The target is the DUF559 domain-containing protein from Phenylobacterium sp.

Target sequence: MFEHDGHGPGAVRRARGLKRRTTWSETRLWQELRKLDANFRRQAPIGRYFADFASHGRQLVIEVDGAVHERLAHVAARDIERQAWLESQGYRVLRFSDRQVRDDLAGCIEAVRRLLGSD

Starting minibinder sequence: MFDELEEMAFDIKEAIEDILDELYLNGIITEEEYLEYDRRLYEVSKVVMKIIREKKRKAEGENQ

The two are predicted to dock like this:
């Protein structure tokens, strides 16, 4: 029935606590994502992971990588495992760097809209 | 006034989403129920937002 690892009452509360002030890039991206008619949510639980942004109905996950994120090999390996698992559950994963969001927010949103329209 | 109402409606939707997340993560509702309730919440939220925006448009037209 339920097959969720690592999720308990403490995980939900910690996820809410992690919903504090995020990066300026994430805030700007959210303000645009909430305007799309796709029911995006922040910090959405999917299995053992919490997506930065997700639309369950459209099965789309959007992740924003911090600048430090790309320098760490073990973080990159974790991202590959995370993305592979999300995709195995039927989600498409679109990943943006913090820089992409800062410097080309319109391009990021257009990429999201393309995926929403290709269903 | 109307912009604040739109933000309030969105905040309420997020609070309800948080409740749904908790019910799902604690095994109280199934994944199928969770996805269905997420969908239903979205439909209600759209109705509320539509009402607020319609009344905003009418009020702005009457003031102009």

All structures and binding effects described here are computed predictions, and none has been measured.

Round 1 makes the change F10E in the binder's first helix, and it is predicted to be damaging. Binder Phe10 rests against Trp30 and Arg34 on a target helix, whereas glutamate only grazes Arg34. Binder Tyr24 also loses contact with target His4. An acid might seem a natural partner for arginine, but this patch appears to prefer a broad nonpolar ring. The starting design remains the baseline.

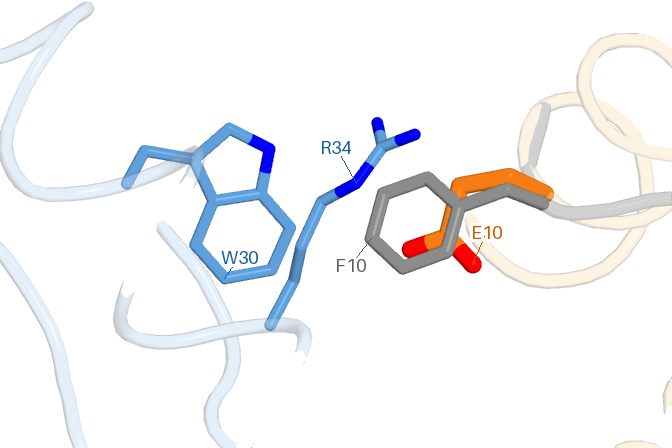
F10E beside target Trp30 and Arg34, with the old side chain in gray, the new one in orange and target residues in blue. The close-ups each come from a single predicted structure, whose polar contacts are dashed; a bond that most other predictions lack is treated as absent in the text.

Round 2 tries E17M, also in the first helix, which is predicted to be tolerated. Binder Glu17 lies along target Arg41 and forms a salt bridge with it, while methionine keeps only the packing. Binder Glu14 switches from target Arg42 to Arg41, and binder Asp18 pairs with Arg41 too, so neighboring acids may make up for the missing charge. With no net gain, the baseline stays.

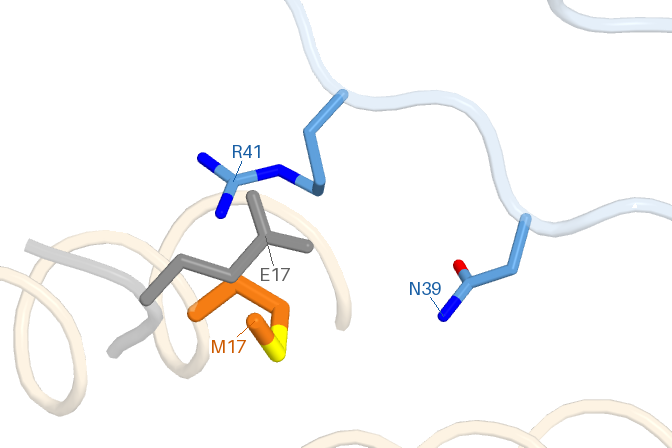
E17M with target Asn39 and Arg41.

In round 3, F10V+E22W+G27L is predicted to be damaging. Valine at binder position 10 no longer reaches target Trp30 and scarcely meets Arg34, which also loses its salt bridge with binder Glu7. Replacing binder Glu22 removes a salt bridge to target Arg16, and neither the new tryptophan nor the leucine in the binder's loop finds a lasting partner. Lost packing and lost charge pairing may both contribute, and the set is dropped.

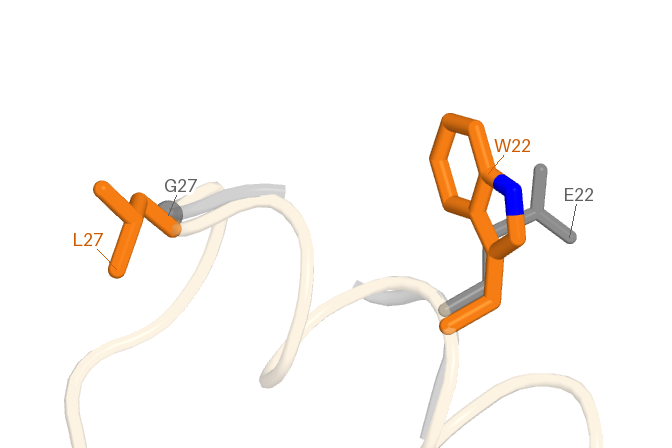
E22W and G27L, with the old binder laid onto the new pose and no target residue near enough to draw.

Round 4 places a change in each helix, Y24W+L35M, and the pair is predicted to be damaging. Binder Tyr24 lies against target Phe2 and His4, while tryptophan meets target Pro45 instead. Methionine at binder position 35 touches target His56, as leucine does. Farther away, binder Phe10 loses target Trp30. The rearranged aromatic packing is a possible cause, but neither change is tested alone, and neither is kept.

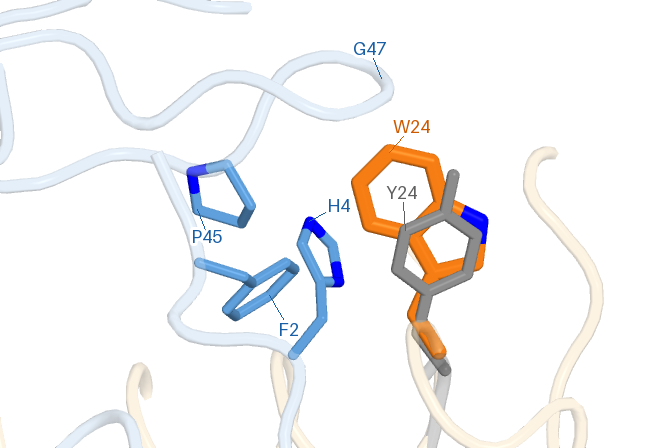
Y24W among target Phe2, His4, Pro45 and Gly47.

Round 5 introduces E31W in the second helix, a change predicted to be advantageous. Binder Glu31 only brushes target Phe2, but tryptophan settles against target Ile46 and Tyr91. Binder Tyr24 gains target Pro45, and binder Asn26 hydrogen bonds to the backbone of target Arg13. Some packing is lost, including that of binder Phe10 with target Trp30, yet covering nonpolar surface with a large ring seems to outweigh this. E31W enters the baseline.

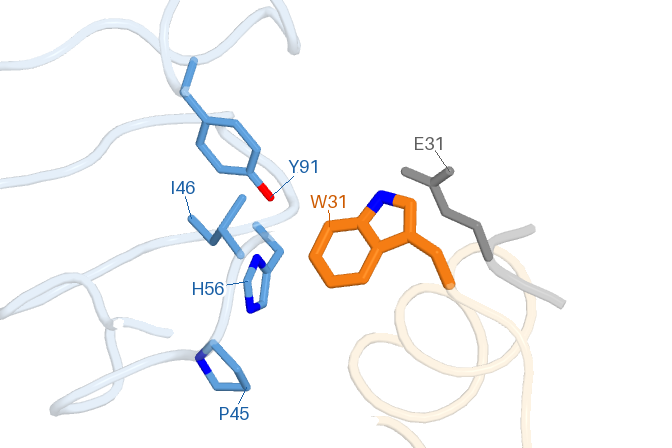
E31W with target Pro45, Ile46, His56 and Tyr91.

In round 6, F10H+E17K+D38E is predicted to be severely damaging. In the baseline, binder Phe10 and Glu17 lean on target Arg34 and Arg41 respectively, and binder Asp38 hydrogen bonds to target Asn39. The variant cannot be placed reliably on the target, so its contacts are unknown. Repulsion between the new lysine and target Arg41 is plausible, as is a cost from the more polar ring or the longer acid. The baseline stands.

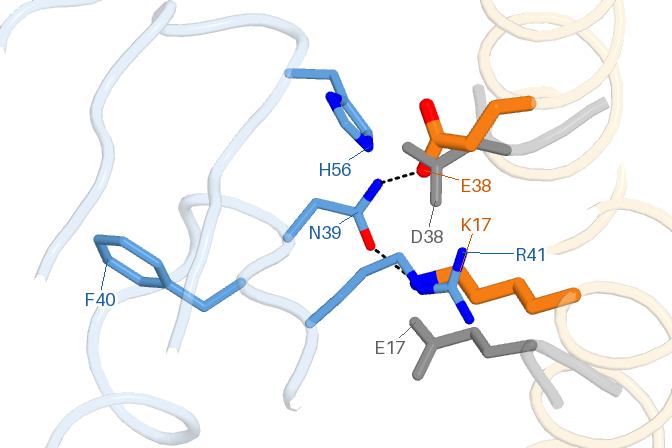
E17K and D38E with target Asn39, Phe40, Arg41 and His56.

Round 7 alters neighboring turns of the first helix with E17Q+D21E, which is predicted to be advantageous. Binder Gln17 keeps the packing against target Arg41 and adds hydrogen bonds to Asn39 and Arg41. Binder Glu21 stays against target Pro45 but lacks the aspartate's salt bridges to Lys19 and Arg41. The binder shifts, bringing its Phe10 back to target Trp30, its Glu14 to target Arg41 and its Trp31 to target His56, while some other contacts lapse. An amide can both donate and accept hydrogen bonds, which may suit this polar loop, but the gain belongs to the pair. Both changes join E31W in the baseline.

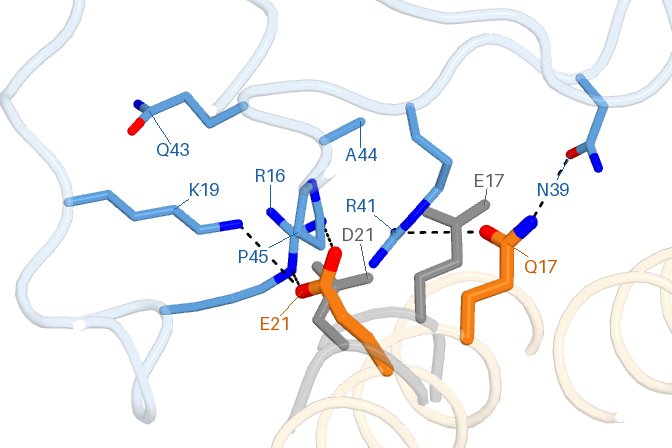
D21E and E17Q amid target residues including Lys19, Asn39, Arg41 and Pro45.

Round 8 tests N26S at the end of the first helix, and it is predicted to be tolerated. In this baseline binder Asn26 has no stable partner, and serine only skims target Pro9 and Val12. Little seems to be lost or gained, and the change is not adopted.

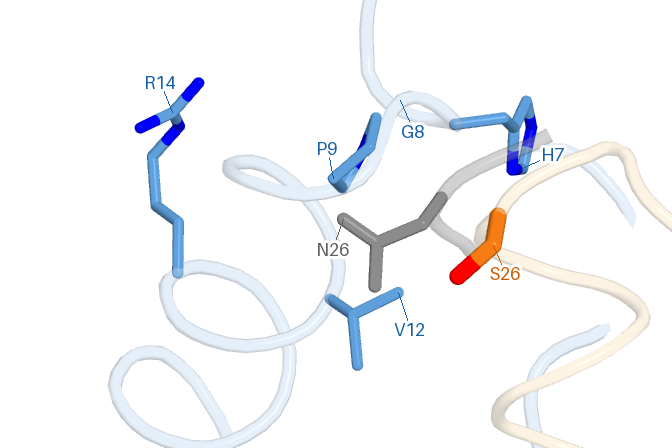
N26S near target His7, Gly8, Pro9, Val12 and Arg14.

Round 9 combines Q17E+L25H+Y34S, and the result is predicted to be severely damaging. Binder position 17 exchanges its hydrogen bonds for a salt bridge with target Arg41, which binder Glu14 gives up as the pose moves. Histidine at binder position 25 meets target His7 in place of Pro45, and serine at 34 loses the tyrosine's contact with target His56. The loss of nonpolar packing is a likely contributor, although the changes cannot be separated. All are discarded.

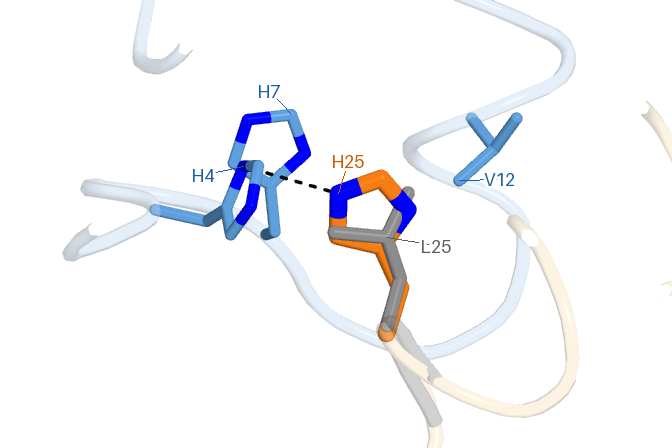
L25H with target His4, His7 and Val12, the old binder superimposed on the new pose.

For round 10, L20F+N26S+K58E is predicted to be tolerated. None of these binder positions holds on to the target before or after the change, which probably explains why even a charge reversal in the second helix makes little difference. The baseline is unchanged.

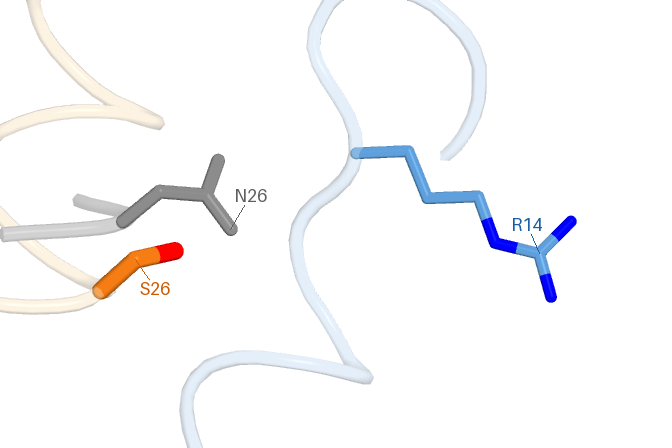
N26S with target Arg14.

T30S, in the loop between the binder's helices, is the change in round 11 and is predicted to be tolerated. Serine keeps the hydroxyl of threonine and drops a methyl group, and neither residue engages the target consistently. Threonine is retained.

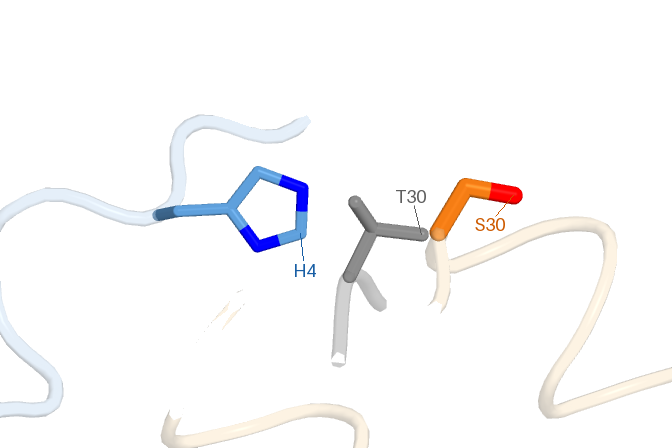
T30S with target His4.

Round 12 makes the single change E21H, which is predicted to be severely damaging. Like glutamate, binder His21 contacts target Pro45, and it adds packing with target Phe50 and a hydrogen bond to the backbone of Gly47. The binder moves, however: its Gln17 loses the hydrogen bond to target Asn39 and the packing with Arg41, and its Leu25 leaves target Pro45. Accommodating the ring seems to cost more than the new contacts return, and removing an acid near target arginines may add to the harm. Glu21 stays in the baseline.

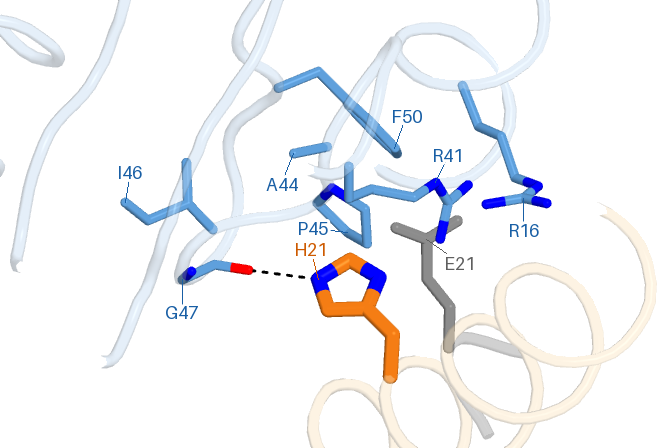
E21H amid target residues including Arg16, Arg41, Pro45, Gly47 and Phe50.

In round 13, N63E is predicted to be tolerated. This position lies near the binder's C terminus, where neither asparagine nor glutamate has a regular target partner. The added charge is presumably too remote to matter, and it is not kept.

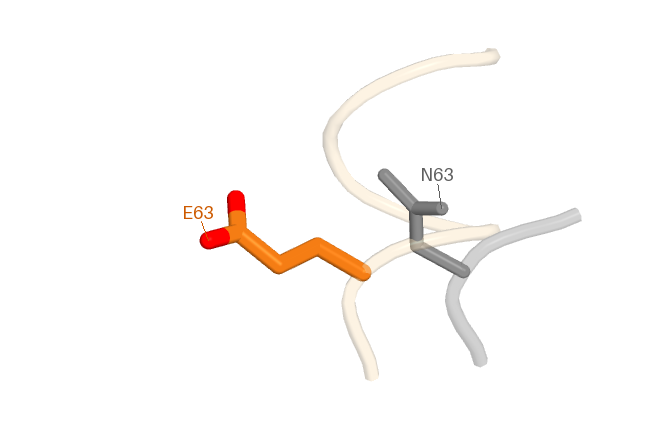
N63E, with no target residue close enough to draw.

Round 14 examines L20F alone, and it is predicted to be tolerated. Although binder position 20 sits among interface residues of the first helix, neither leucine nor phenylalanine makes lasting contact with the target. One nonpolar side chain replaces another, and the baseline stays as it is.

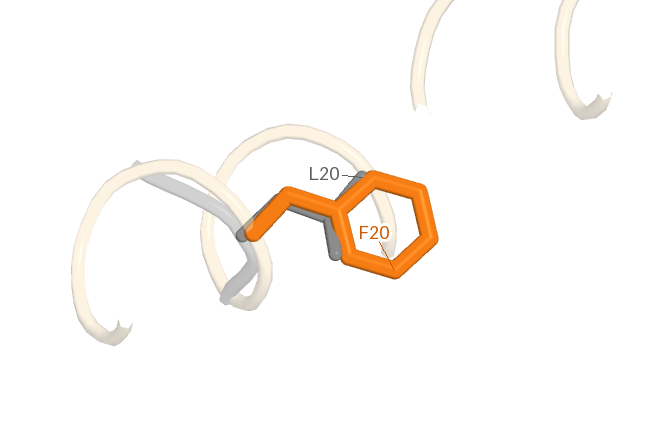
L20F, with no target residue within drawing distance.

The pair N26S+N63E, tried in round 15, is predicted to be tolerated. Neither binder position engages the target steadily in either form. Binder Trp31 picks up a contact with target Phe2, but without an evident benefit, so the pair is set aside.

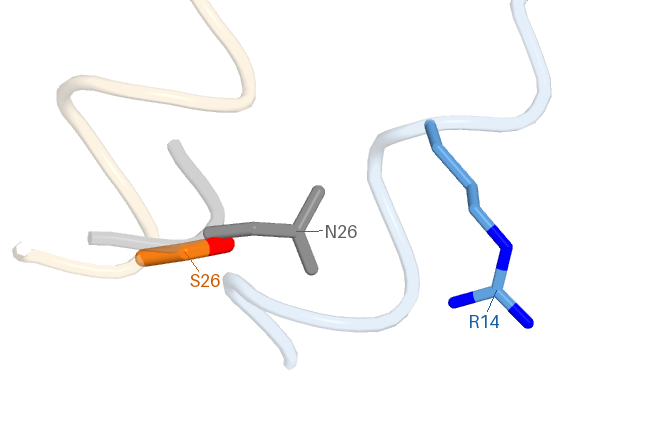
N26S beside target Arg14.

Round 16 tests E6M+K58E, which is predicted to be damaging. Neither binder position has a stable target contact before or after, yet the pose shifts. Binder Phe10 trades target Trp30 for Lys35, and binder Glu14 loses its salt bridges to target Arg41 and Arg42. New links, such as binder Asp11 with target Arg34, apparently fail to compensate. The presence of K58E in round 10 casts some suspicion on E6M, but the contacts do not explain why the binder moves. Both changes are dropped.

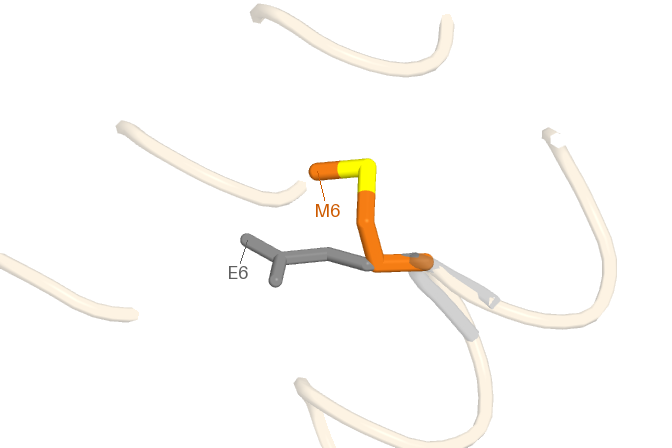
E6M, with the old binder overlaid on the new pose and no target residue near enough to show.

In round 17, L20F+N26S+S45Y is predicted to be advantageous. None of these binder positions makes a persistent target contact with either its old or its new side chain, so the contacts leave the gain unexplained. L20F and N26S are each neutral alone, which points toward S45Y in the second helix, although it may depend on the other two. All three enter the baseline.

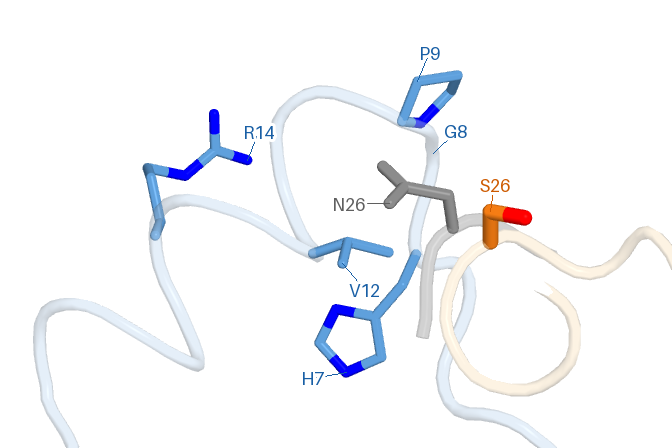
N26S alongside target His7, Gly8, Pro9, Val12 and Arg14.

Round 18 brings together K13A+Y24R+E32G, a set predicted to be severely damaging. In the baseline, binder Lys13 only grazes target Asn39, and binder Tyr24 and Glu32 have no settled target partner. The variant yields no trustworthy pose, so contacts cannot account for the result. Glycine may weaken the second helix, and arginine may be unwelcome near a positively charged surface, but both ideas are conjecture. The set is rejected.

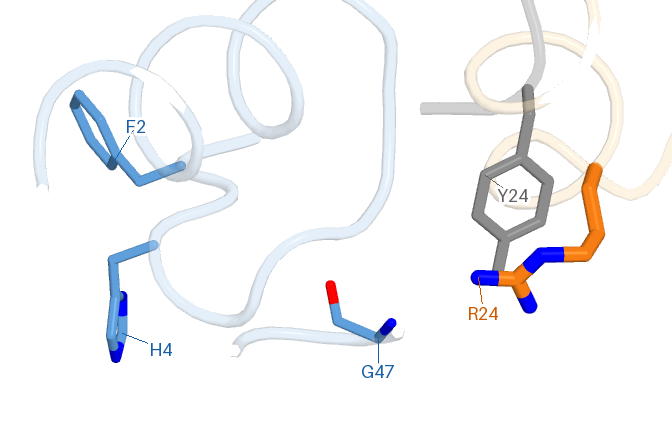
Y24R with target Phe2, His4 and Gly47.

The best design overall comes from round 17 and carries E17Q+L20F+D21E+N26S+E31W+S45Y. Its modelled interface is confident, and its predicted binding is far better than that of the starting design.

Final sequence: MFDELEEMAFDIKEAIQDIFEELYLSGIITWEEYLEYDRRLYEVYKVVMKIIREKKRKAEGENQ

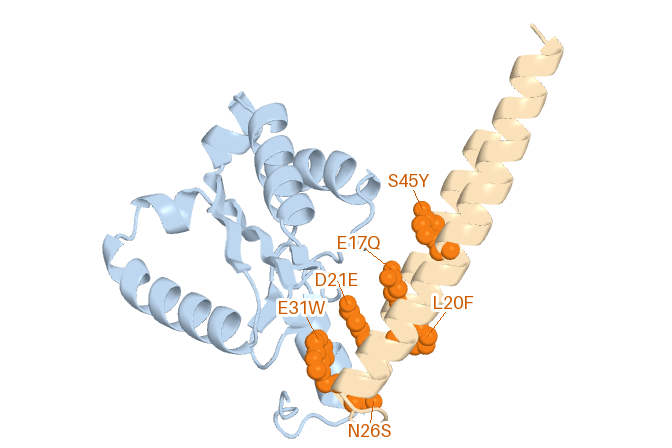
The whole final complex, with the target in pale blue, the binder in pale orange and the side chains that differ from the start as orange spheres.

Against this target, the predictions favor a first helix that presents acids to an arginine-rich surface. In the final model, binder Glu7 pairs with target Arg34, Glu14 with Arg41 and Arg42, Asp18 with Arg41, Glu21 with Arg16 and Arg41, and Glu22 with Arg16. Binder position 17 need not be charged: methionine is tolerated, and glutamine, which hydrogen bonds to target Asn39, is favored together with binder Glu21.

The predictions also favor substantial nonpolar side chains around those charges. Binder Phe10 covers target Trp30 and Arg34, and binder Leu25 meets target Val12 and Pro45. On the second helix, Trp31, Tyr34 and Leu35 gather around target His56, with the tryptophan supported by a change made alone. Polar groups complete the interface, with binder Asp38 at target Asn39 and binder Tyr42 and Lys46 at target Asp37. Binder Tyr45 is worth retaining with Phe20 and Ser26, although its role is unclear.

The choices most clearly disfavored are glutamate at binder position 10 and histidine at 21. Combined changes also suggest caution about making position 25 polar, shrinking 34, placing positive charge at 17 or 24, or putting glycine in a helix. New contacts alone do not ensure better predicted binding, so each change should be judged by what it does to the whole interface.